Scientist: A helix methionine lies between two nanobody loops at this site on our target, a PepSY domain-containing protein from Roseobacteraceae.

The target sequence is MSKLLLSTAAVLMLAAPAFAEDMKCNVPDQTTWMSQEDLTTMYVEQGYEVKNIKIDEGCYEIYGIDANGERVEIYVDPVTGIPVDAMSEESSDS

The starting nanobody is QVQLVETGGGSVQAGDSLTLSCAASERILGIVEMGWYRQVPGKEREPVAALNLVERKTNYADSVEGRFTISRDNAKNTMYLRMSSLKPEDTAVYYCAAKVYVPGLGIPDYWGQGTQVTVSS

This is the structural model for those sequences.
């Protein structure tokens, strides 16, 4: 008597909250932001060439050349100057 | 390179309060986390309190929660640990530490040299 038990692996997709926005940074109080001068100093001291800084998606965006001579465009947290990819990517790897 | 210096240690009686200070030798850009650790001779260094600047949260060891308060004064490049209701088991060398993002290098740790806190019963 061999019956295949119904293992209903119902993939219950718990509804994740919808992401309302595409903004990479959400720090509305700009008085807490690092100055562009300080941000430039932080990166230039490490061998970067900073060509421009823009505000985009609520972040600073650094345009320049890294210490290896490669062109870079980096979104950084405007309070700390830390790349947003460095703050958010730890869990994506296994 | 960045130097961290603790001050404010000393000898006090149980129930007293004490405030430790951690001053940086220069303005630090890219701080990820700052905190206090302590070490009793013959034991491993243990975390006491931390201020995470990325997540904008504070954390305390269970043994000190409600008695100790970490804070920071950006204008002075100084972090504080306000310790109240001190107990003999709080006796240790207290260290301040910082994790700092350095572009292209990572997040090195910086440590102070420590300050002694002694609490007599």
């Amino acid at each position: 008597m061999s019956k295949l038990l119904l293992s209903t692996a119902a993939v219950l997709m718990l509804a994740a909250p919808a992401f309302a926005e595409d903004m990479k940074c959400n720090v509305p109080d700009q008085t807490t932001w690092m100055s562009q001068e300080d941000l430039t100093t932080m990166y230039v001291e490490q061998g970067y060439e900073v060509k421009n800084i823009k505000i985009d998606e609520g972040c600073y965006e650094i345009y320049g050349i890294d210490a290896n001579g490669e062109r870079v465009e980096i979104y950084v947290d405007p309070v700390t100057g830390i790349p947003v990819d460095a703050m958010s990517e730890e869990s994506s790897d296994s | 390179q960045v130097q961290l210096v603790e001050t404010g240690g000393g000898s006090v009686q149980a129930g007293d309060s004490l405030t430790l200070s951690c001053a940086a030798s220069e303005r630090i850009l890219g701080i990820v986390e700052m905190g206090w650790y302590r070490q009793v001779p013959g034991k491993e260094r243990e975390p006491v309190a931390a201020l995470n600047l990325v997540e904008r949260k504070t954390n305390y060891a269970d043994s000190v929660e409600g008695r100790f308060t970490i804070s920071r004064d950006n204008a002075k490049n100084t972090m504080y640990l306000r310790m109240s209701s001190l107990k003999p088991e709080d006796t240790a060398v207290y260290y301040c530490a910082a994790k700092v993002y350095v572009p292209g290098l990572g997040i090195p740790d910086y440590w102070g040299q420590g300050t002694q806190v002694t609490v007599s019963s």

Colleague: That is target Met42, with residues numbered sequentially along each chain rather than by an antibody scheme. All structures and binding effects here are model predictions, with nothing measured.

Scientist: Binder Arg27, in CDR1, forms a salt bridge with target Asp38. Is binding diminished in the R27L mutant?

Colleague: Yes, predicted binding falls sharply, and no reliable pose emerges. Leucine cannot pair with a carboxylate, which probably costs the loop an anchor.

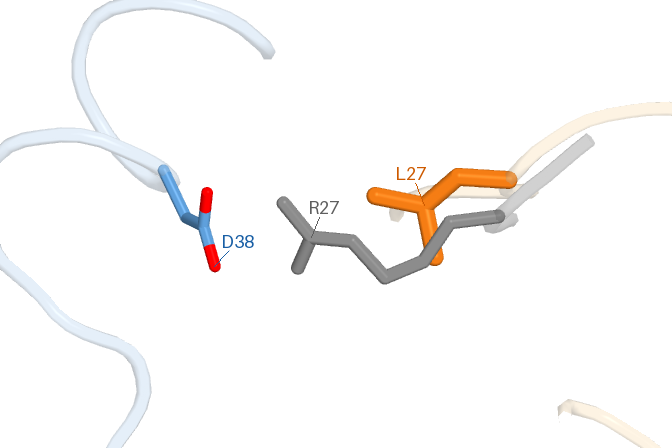
R27L laid onto the earlier pose near Asp38, with the old side chain gray, the new one orange and target residues blue. Here and below, any dashes link polar atoms that lie close in one sampled model; the description keeps to bonds found in a majority of the models.

Scientist: Binder Arg56, in CDR2, pairs with target Asp77, while Tyr101, in CDR3, rests on target Met42, Ile82 and Pro83. Is the binder improved by R56Y/Y101P?

Colleague: It appears not; modelled binding is far worse, with no dependable pose. A charge and an aromatic contact go together, so neither edit can be singled out.

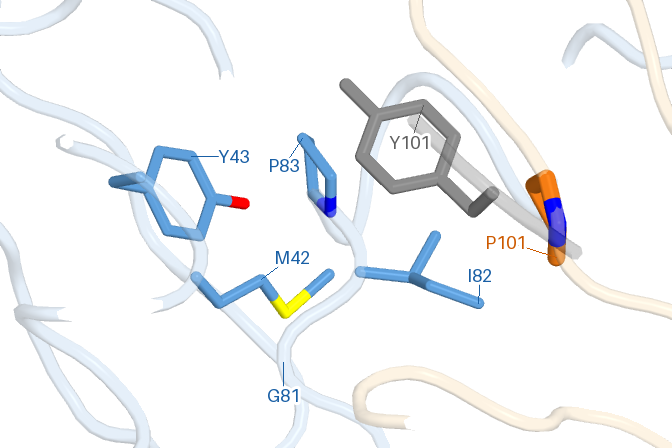
Y101P with target Met42, Tyr43, Gly81, Ile82 and Pro83.

Scientist: Does R27K/G30E gain or lose affinity? Arg27 has its salt bridge, and binder Gly30 grazes target Met42 and Thr80.

Colleague: It loses a great deal of predicted affinity, and its placement is uncertain. Lysine keeps the charge but may pair less well, or glutamate may crowd the space glycine leaves.

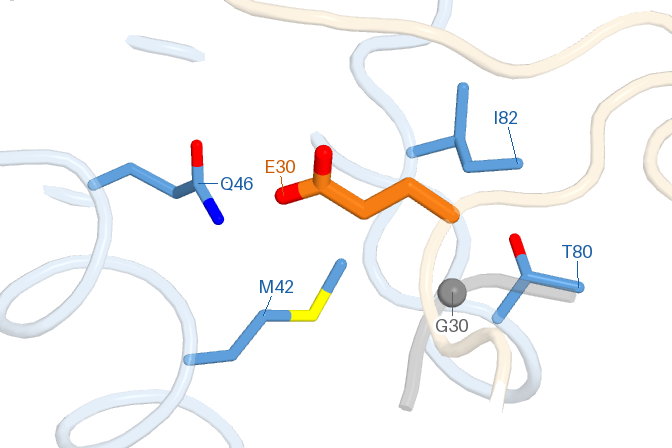
G30E with target Met42, Gln46, Thr80 and Ile82.

Scientist: Also in CDR1, Leu29 lies against target Asp38 and Met42, and Ile31 brushes target Thr80. Does L29M/I31S make it bind better?

Colleague: No, it is predicted to bind worse. The pose changes: binder Met29 meets target Met87 and makes a backbone hydrogen bond to Thr80, while Ser31 skims target Ile82. The original side chains may help seat the loop.

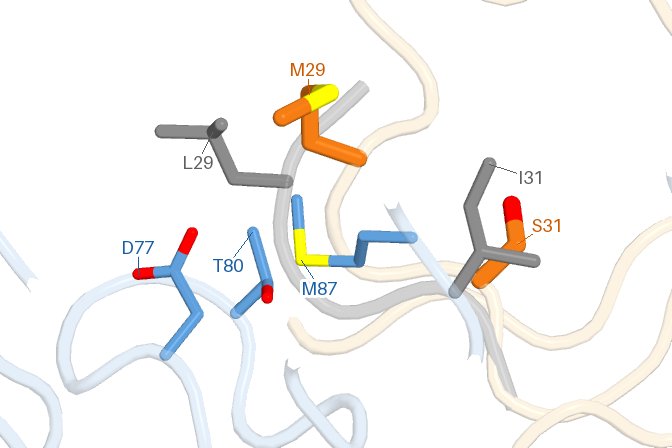
L29M/I31S with target Asp77, Thr80 and Met87, the old binder laid onto the new pose.

Scientist: Binder Leu53, in CDR2, only just reaches target Thr80. After L53I, does the nanobody attach better?

Colleague: No, about as before in the model. Isoleucine makes the same faint contact, as suits a similar side chain at the rim. The parent sequence stays unchanged.

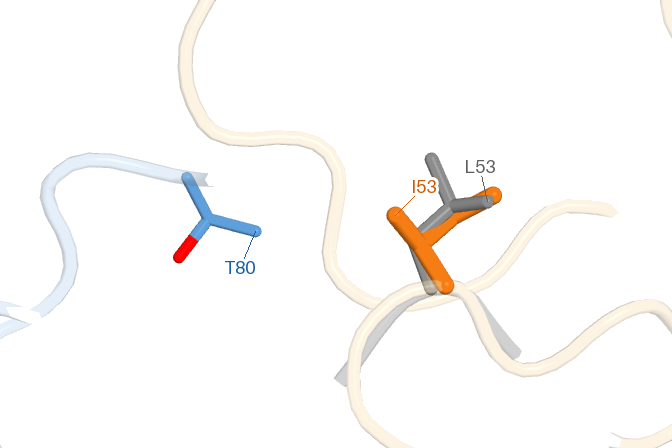
L53I beside target Thr80.

Scientist: Is binding diminished when that same lightly touching leucine takes the edit L53E?

Colleague: No, predicted binding is enhanced, and Glu53 joins the parent sequence. It still only grazes target Thr80, so the contacts don't explain the gain.

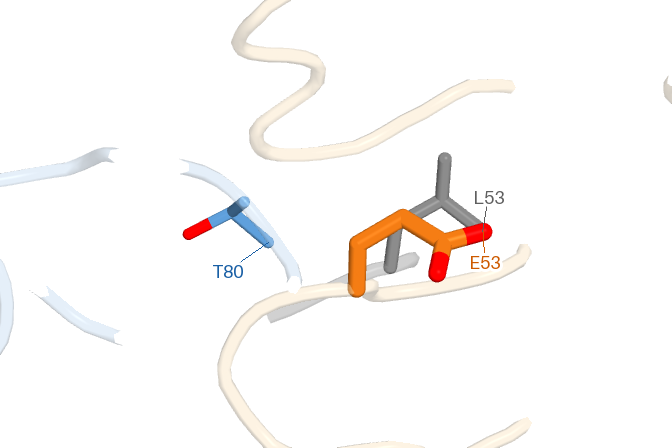
L53E beside target Thr80.

Scientist: Is the binder improved by Y101M, replacing the ring that lies on target Met42, Ile82 and Pro83?

Colleague: It appears not; computed binding worsens. Methionine reaches all three residues, but a flexible chain probably covers them less snugly than a flat ring.

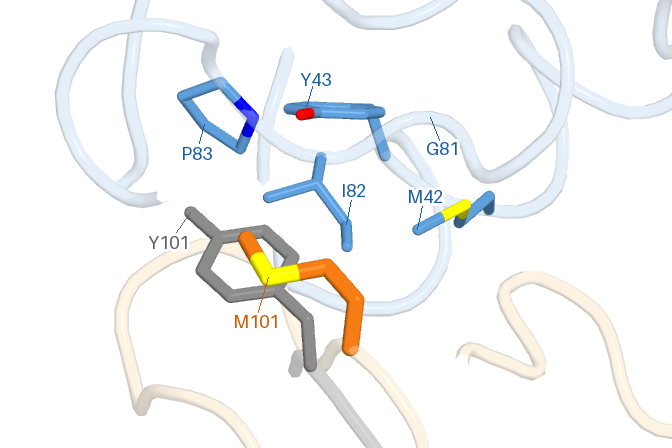
Y101M with target Met42, Tyr43, Gly81, Ile82 and Pro83.

Scientist: With Tyr101 on that same patch, does Y101I gain or lose affinity?

Colleague: It loses heavily in the prediction, leaving no trustworthy pose. Isoleucine is short and branched near the backbone, which suggests that being hydrophobic is not enough here.

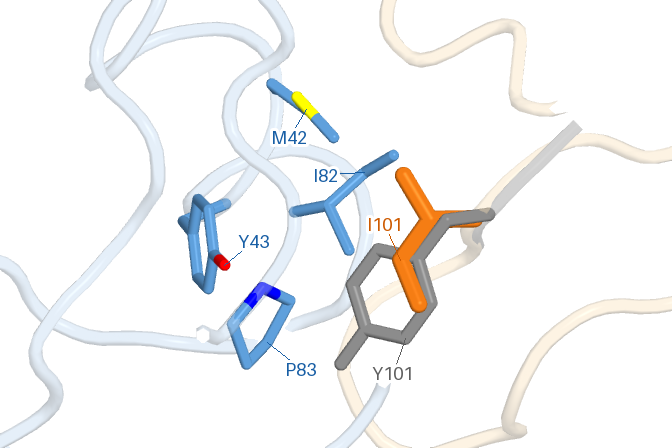
Y101I with target Met42, Tyr43, Ile82 and Pro83.

Scientist: Binder Leu29 sits against target Asp38 and Met42. Does L29Y make it bind better?

Colleague: Yes, predicted binding goes up, and Tyr29 is carried forward. It covers target Met34, Asp38, Thr41 and Met42 and hydrogen-bonds to Asp38. A broad ring with a polar tip plausibly suits this partly greasy, partly polar surface. Binder Gly30 also gains a backbone-to-backbone hydrogen bond with target Thr80, while Tyr101 loses contact with Met42.

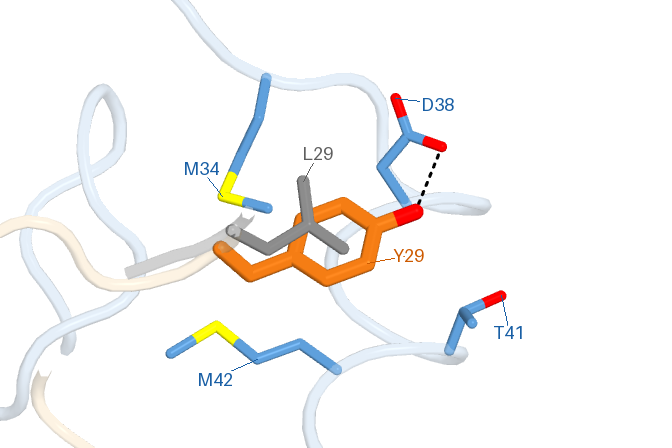
L29Y with target Met34, Asp38, Thr41 and Met42.

Scientist: That leaves binder Tyr101 on target Ile82 and Pro83. After Y101W, does it attach better?

Colleague: No, it is expected to attach less well. Tryptophan adds target Met42, Tyr43 and Ala86, but binder Val102 loses target Gln46, and binder Pro103 loses Met42 and Tyr43. The larger ring seems to displace its neighbors.

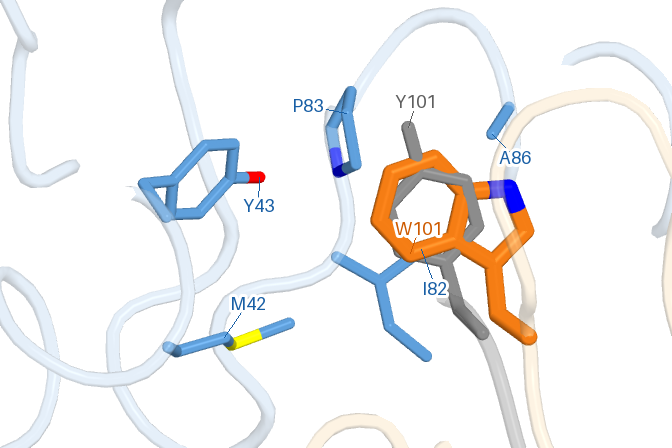
Y101W with target Met42, Tyr43, Ile82, Pro83 and Ala86.

Scientist: Pro103, in CDR3, nestles against target Met42, Tyr43, Gln46 and Tyr48. Is binding diminished in P103G?

Colleague: Yes, greatly diminished in the model. Glycine merely brushes Gln46, and binder Val102 loses that residue, although Tyr101 picks up target Ala86. Proline probably both fills this site and stiffens the loop, and glycine does neither.

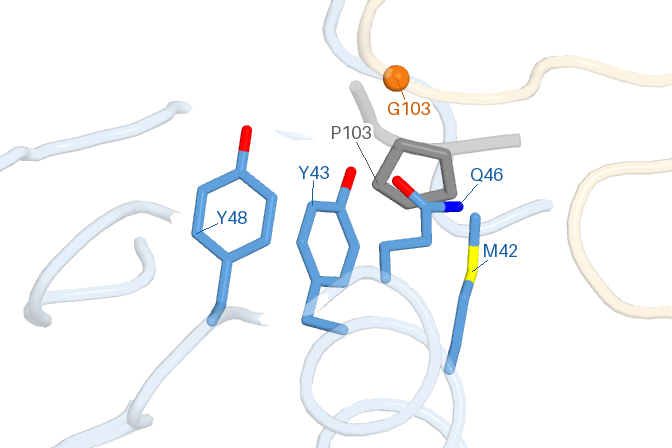
P103G with target Met42, Tyr43, Gln46 and Tyr48.

Scientist: Is the binder improved by R27N/Y29Q? Both old residues engage target Asp38, and Tyr29 also covers Met34, Thr41 and Met42.

Colleague: It appears not; predicted binding worsens. Asn27 finds no lasting partner, and Gln29 keeps only the two methionines. Losing both links to Asp38 is a plausible cause, though this mutant cannot divide the blame.

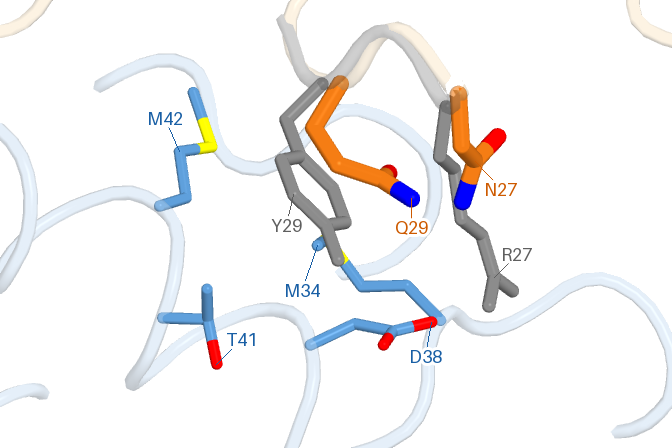
R27N/Y29Q with target Met34, Asp38, Thr41 and Met42.

Scientist: Does R27S, which replaces the arginine paired with target Asp38, gain or lose affinity?

Colleague: It loses predicted affinity. Serine makes no stable contact, and binder Tyr29 comes off target Thr41. A short, neutral side chain presumably cannot stand in for the salt bridge.

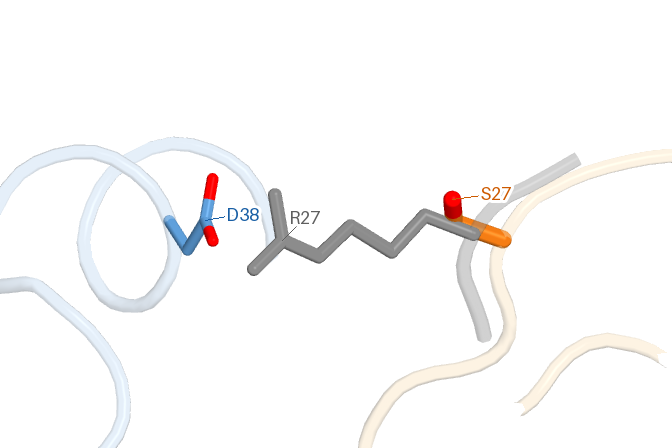
R27S near target Asp38.

Scientist: Does Y101L, in place of the tyrosine on target Ile82 and Pro83, make it bind better?

Colleague: No, modelled binding is much worse, and the pose is unresolved. Leucine branches farther out than isoleucine, yet it too probably lacks the ring's reach and flat face.

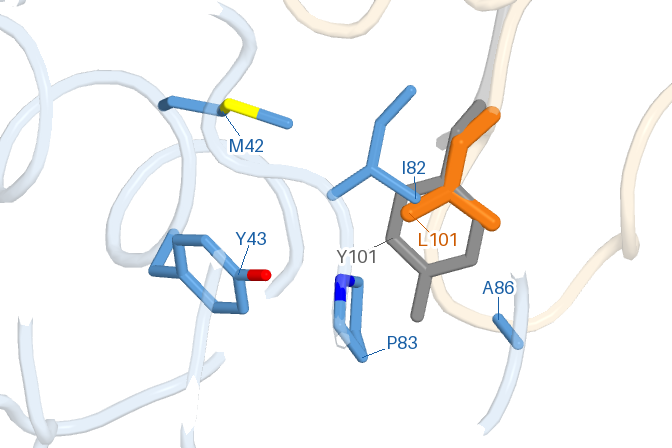
Y101L with target Met42, Tyr43, Ile82, Pro83 and Ala86.

Scientist: Take binder Pro103 again, among target Met42, Tyr43, Gln46 and Tyr48. After P103L, does the nanobody attach better?

Colleague: No, far less well by prediction. Leucine keeps all but Met42. As with glycine, binder Val102 loses target Gln46 and Tyr101 gains target Ala86. The same shift with a smaller and a larger residue suggests that proline sets the loop's shape.

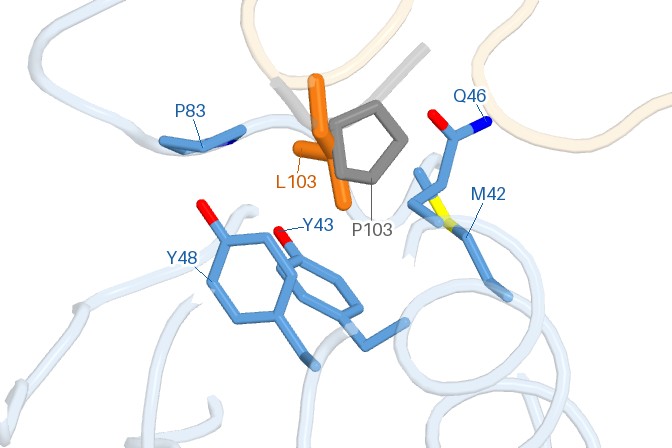
P103L with target Met42, Tyr43, Gln46, Tyr48 and Pro83.

Scientist: Is binding diminished by Y101D, where the tyrosine meets target Ile82 and Pro83?

Colleague: Yes, computed binding drops steeply, with no credible pose. Aspartate removes the ring and would put a charge against nonpolar residues, a likely mismatch.

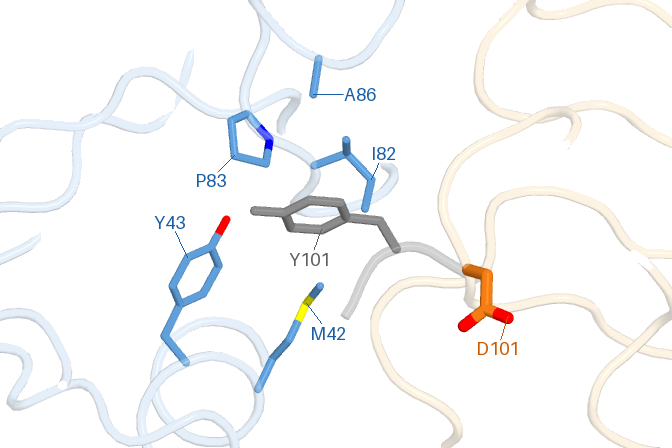
Y101D with target Met42, Tyr43, Ile82, Pro83 and Ala86.

Scientist: Is the binder improved by R27N alone, changing the partner of target Asp38?

Colleague: It appears not; predicted binding worsens. Asparagine has no consistent contact, although binder Tyr101 regains target Met42. This edit is therefore costly even without Y29Q, probably because the salt bridge is gone.

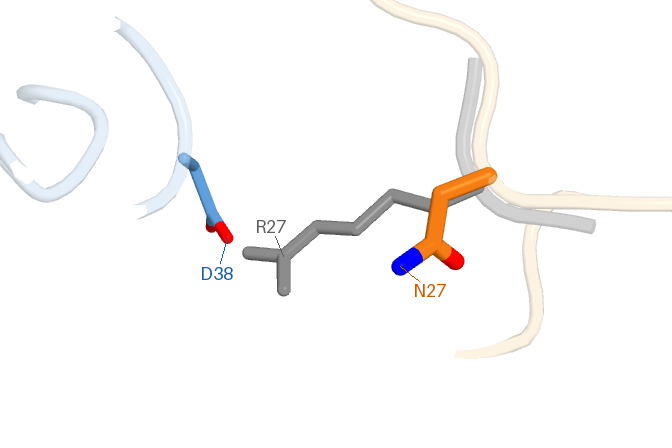
R27N near target Asp38.

Scientist: Leu105 and Pro108, in CDR3, have no regular contact with the target. Does L105R/P108Y gain or lose affinity?

Colleague: It gains predicted affinity, and both edits enter the parent sequence. Arg105 just brushes target Gln46, and Tyr108 makes no lasting contact. That explains little, and neither edit can take the credit alone.

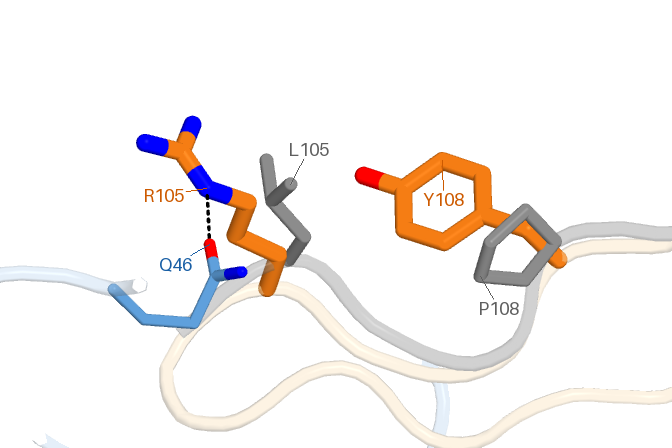
L105R/P108Y with target Gln46.

Scientist: Binder Arg56 makes the salt bridge to target Asp77. Does R56L make it bind better?

Colleague: No, it is expected to bind worse. Leucine holds no steady contact, which suggests that this position needs a charged partner for the aspartate.

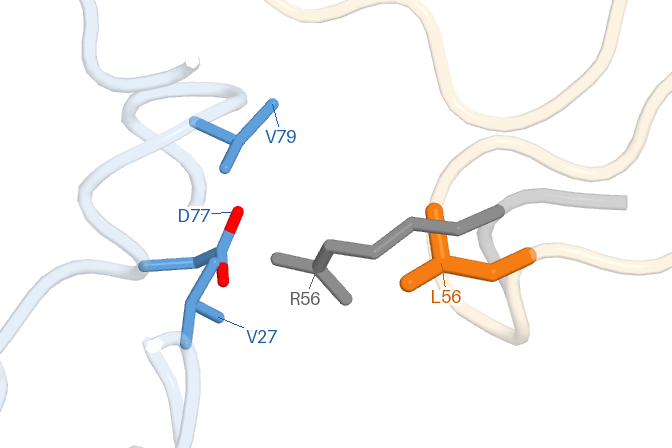
R56L with target Val27, Asp77 and Val79.

Scientist: Which design comes out best overall?

Colleague: The one carrying L29Y/L53E/L105R/P108Y. It is predicted to bind far better than the starting nanobody, with a confidently modelled interface.

Its sequence is QVQLVETGGGSVQAGDSLTLSCAASERIYGIVEMGWYRQVPGKEREPVAALNEVERKTNYADSVEGRFTISRDNAKNTMYLRMSSLKPEDTAVYYCAAKVYVPGRGIYDYWGQGTQVTVSS

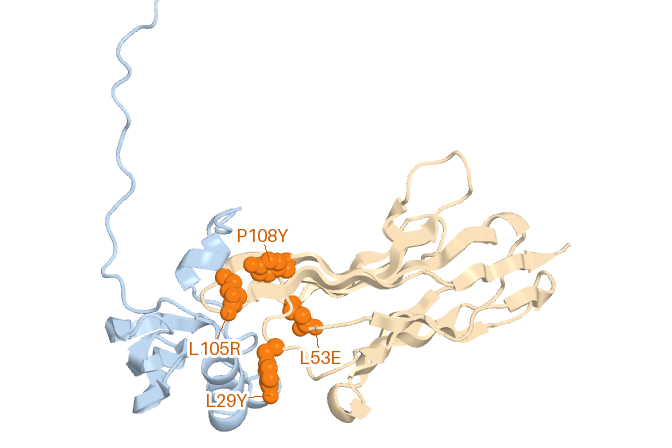
The whole final complex, with the target pale blue, the binder pale orange and side chains that differ from the start as orange spheres.

Scientist: So what does this target want from a binder?

Colleague: The predictions favor two salt bridges, binder Arg27 to target Asp38 and binder Arg56 to target Asp77, along with three well-fitted rings. Binder Tyr29 covers target Met34, Asp38, Thr41 and Met42, though its hydrogen bond is not seen in the final model. Binder Tyr101 lies on target Ile82 and Pro83, and binder Pro103 fits against target Met42, Tyr43, Gln46 and Tyr48.

Around those, binder Val54 meets target Met87, Val102 meets target Gln46, and the Gly104 backbone hydrogen-bonds to target Tyr48. At the margins, the predictions favor Glu53 and the Arg105 and Tyr108 pair, for reasons the contacts leave open. They argue against neutral replacements for Arg27 or Arg56, against glycine or leucine at 103, and against aliphatic, acidic or bulkier side chains at 101, where even extra contacts do not make up for losing the tyrosine.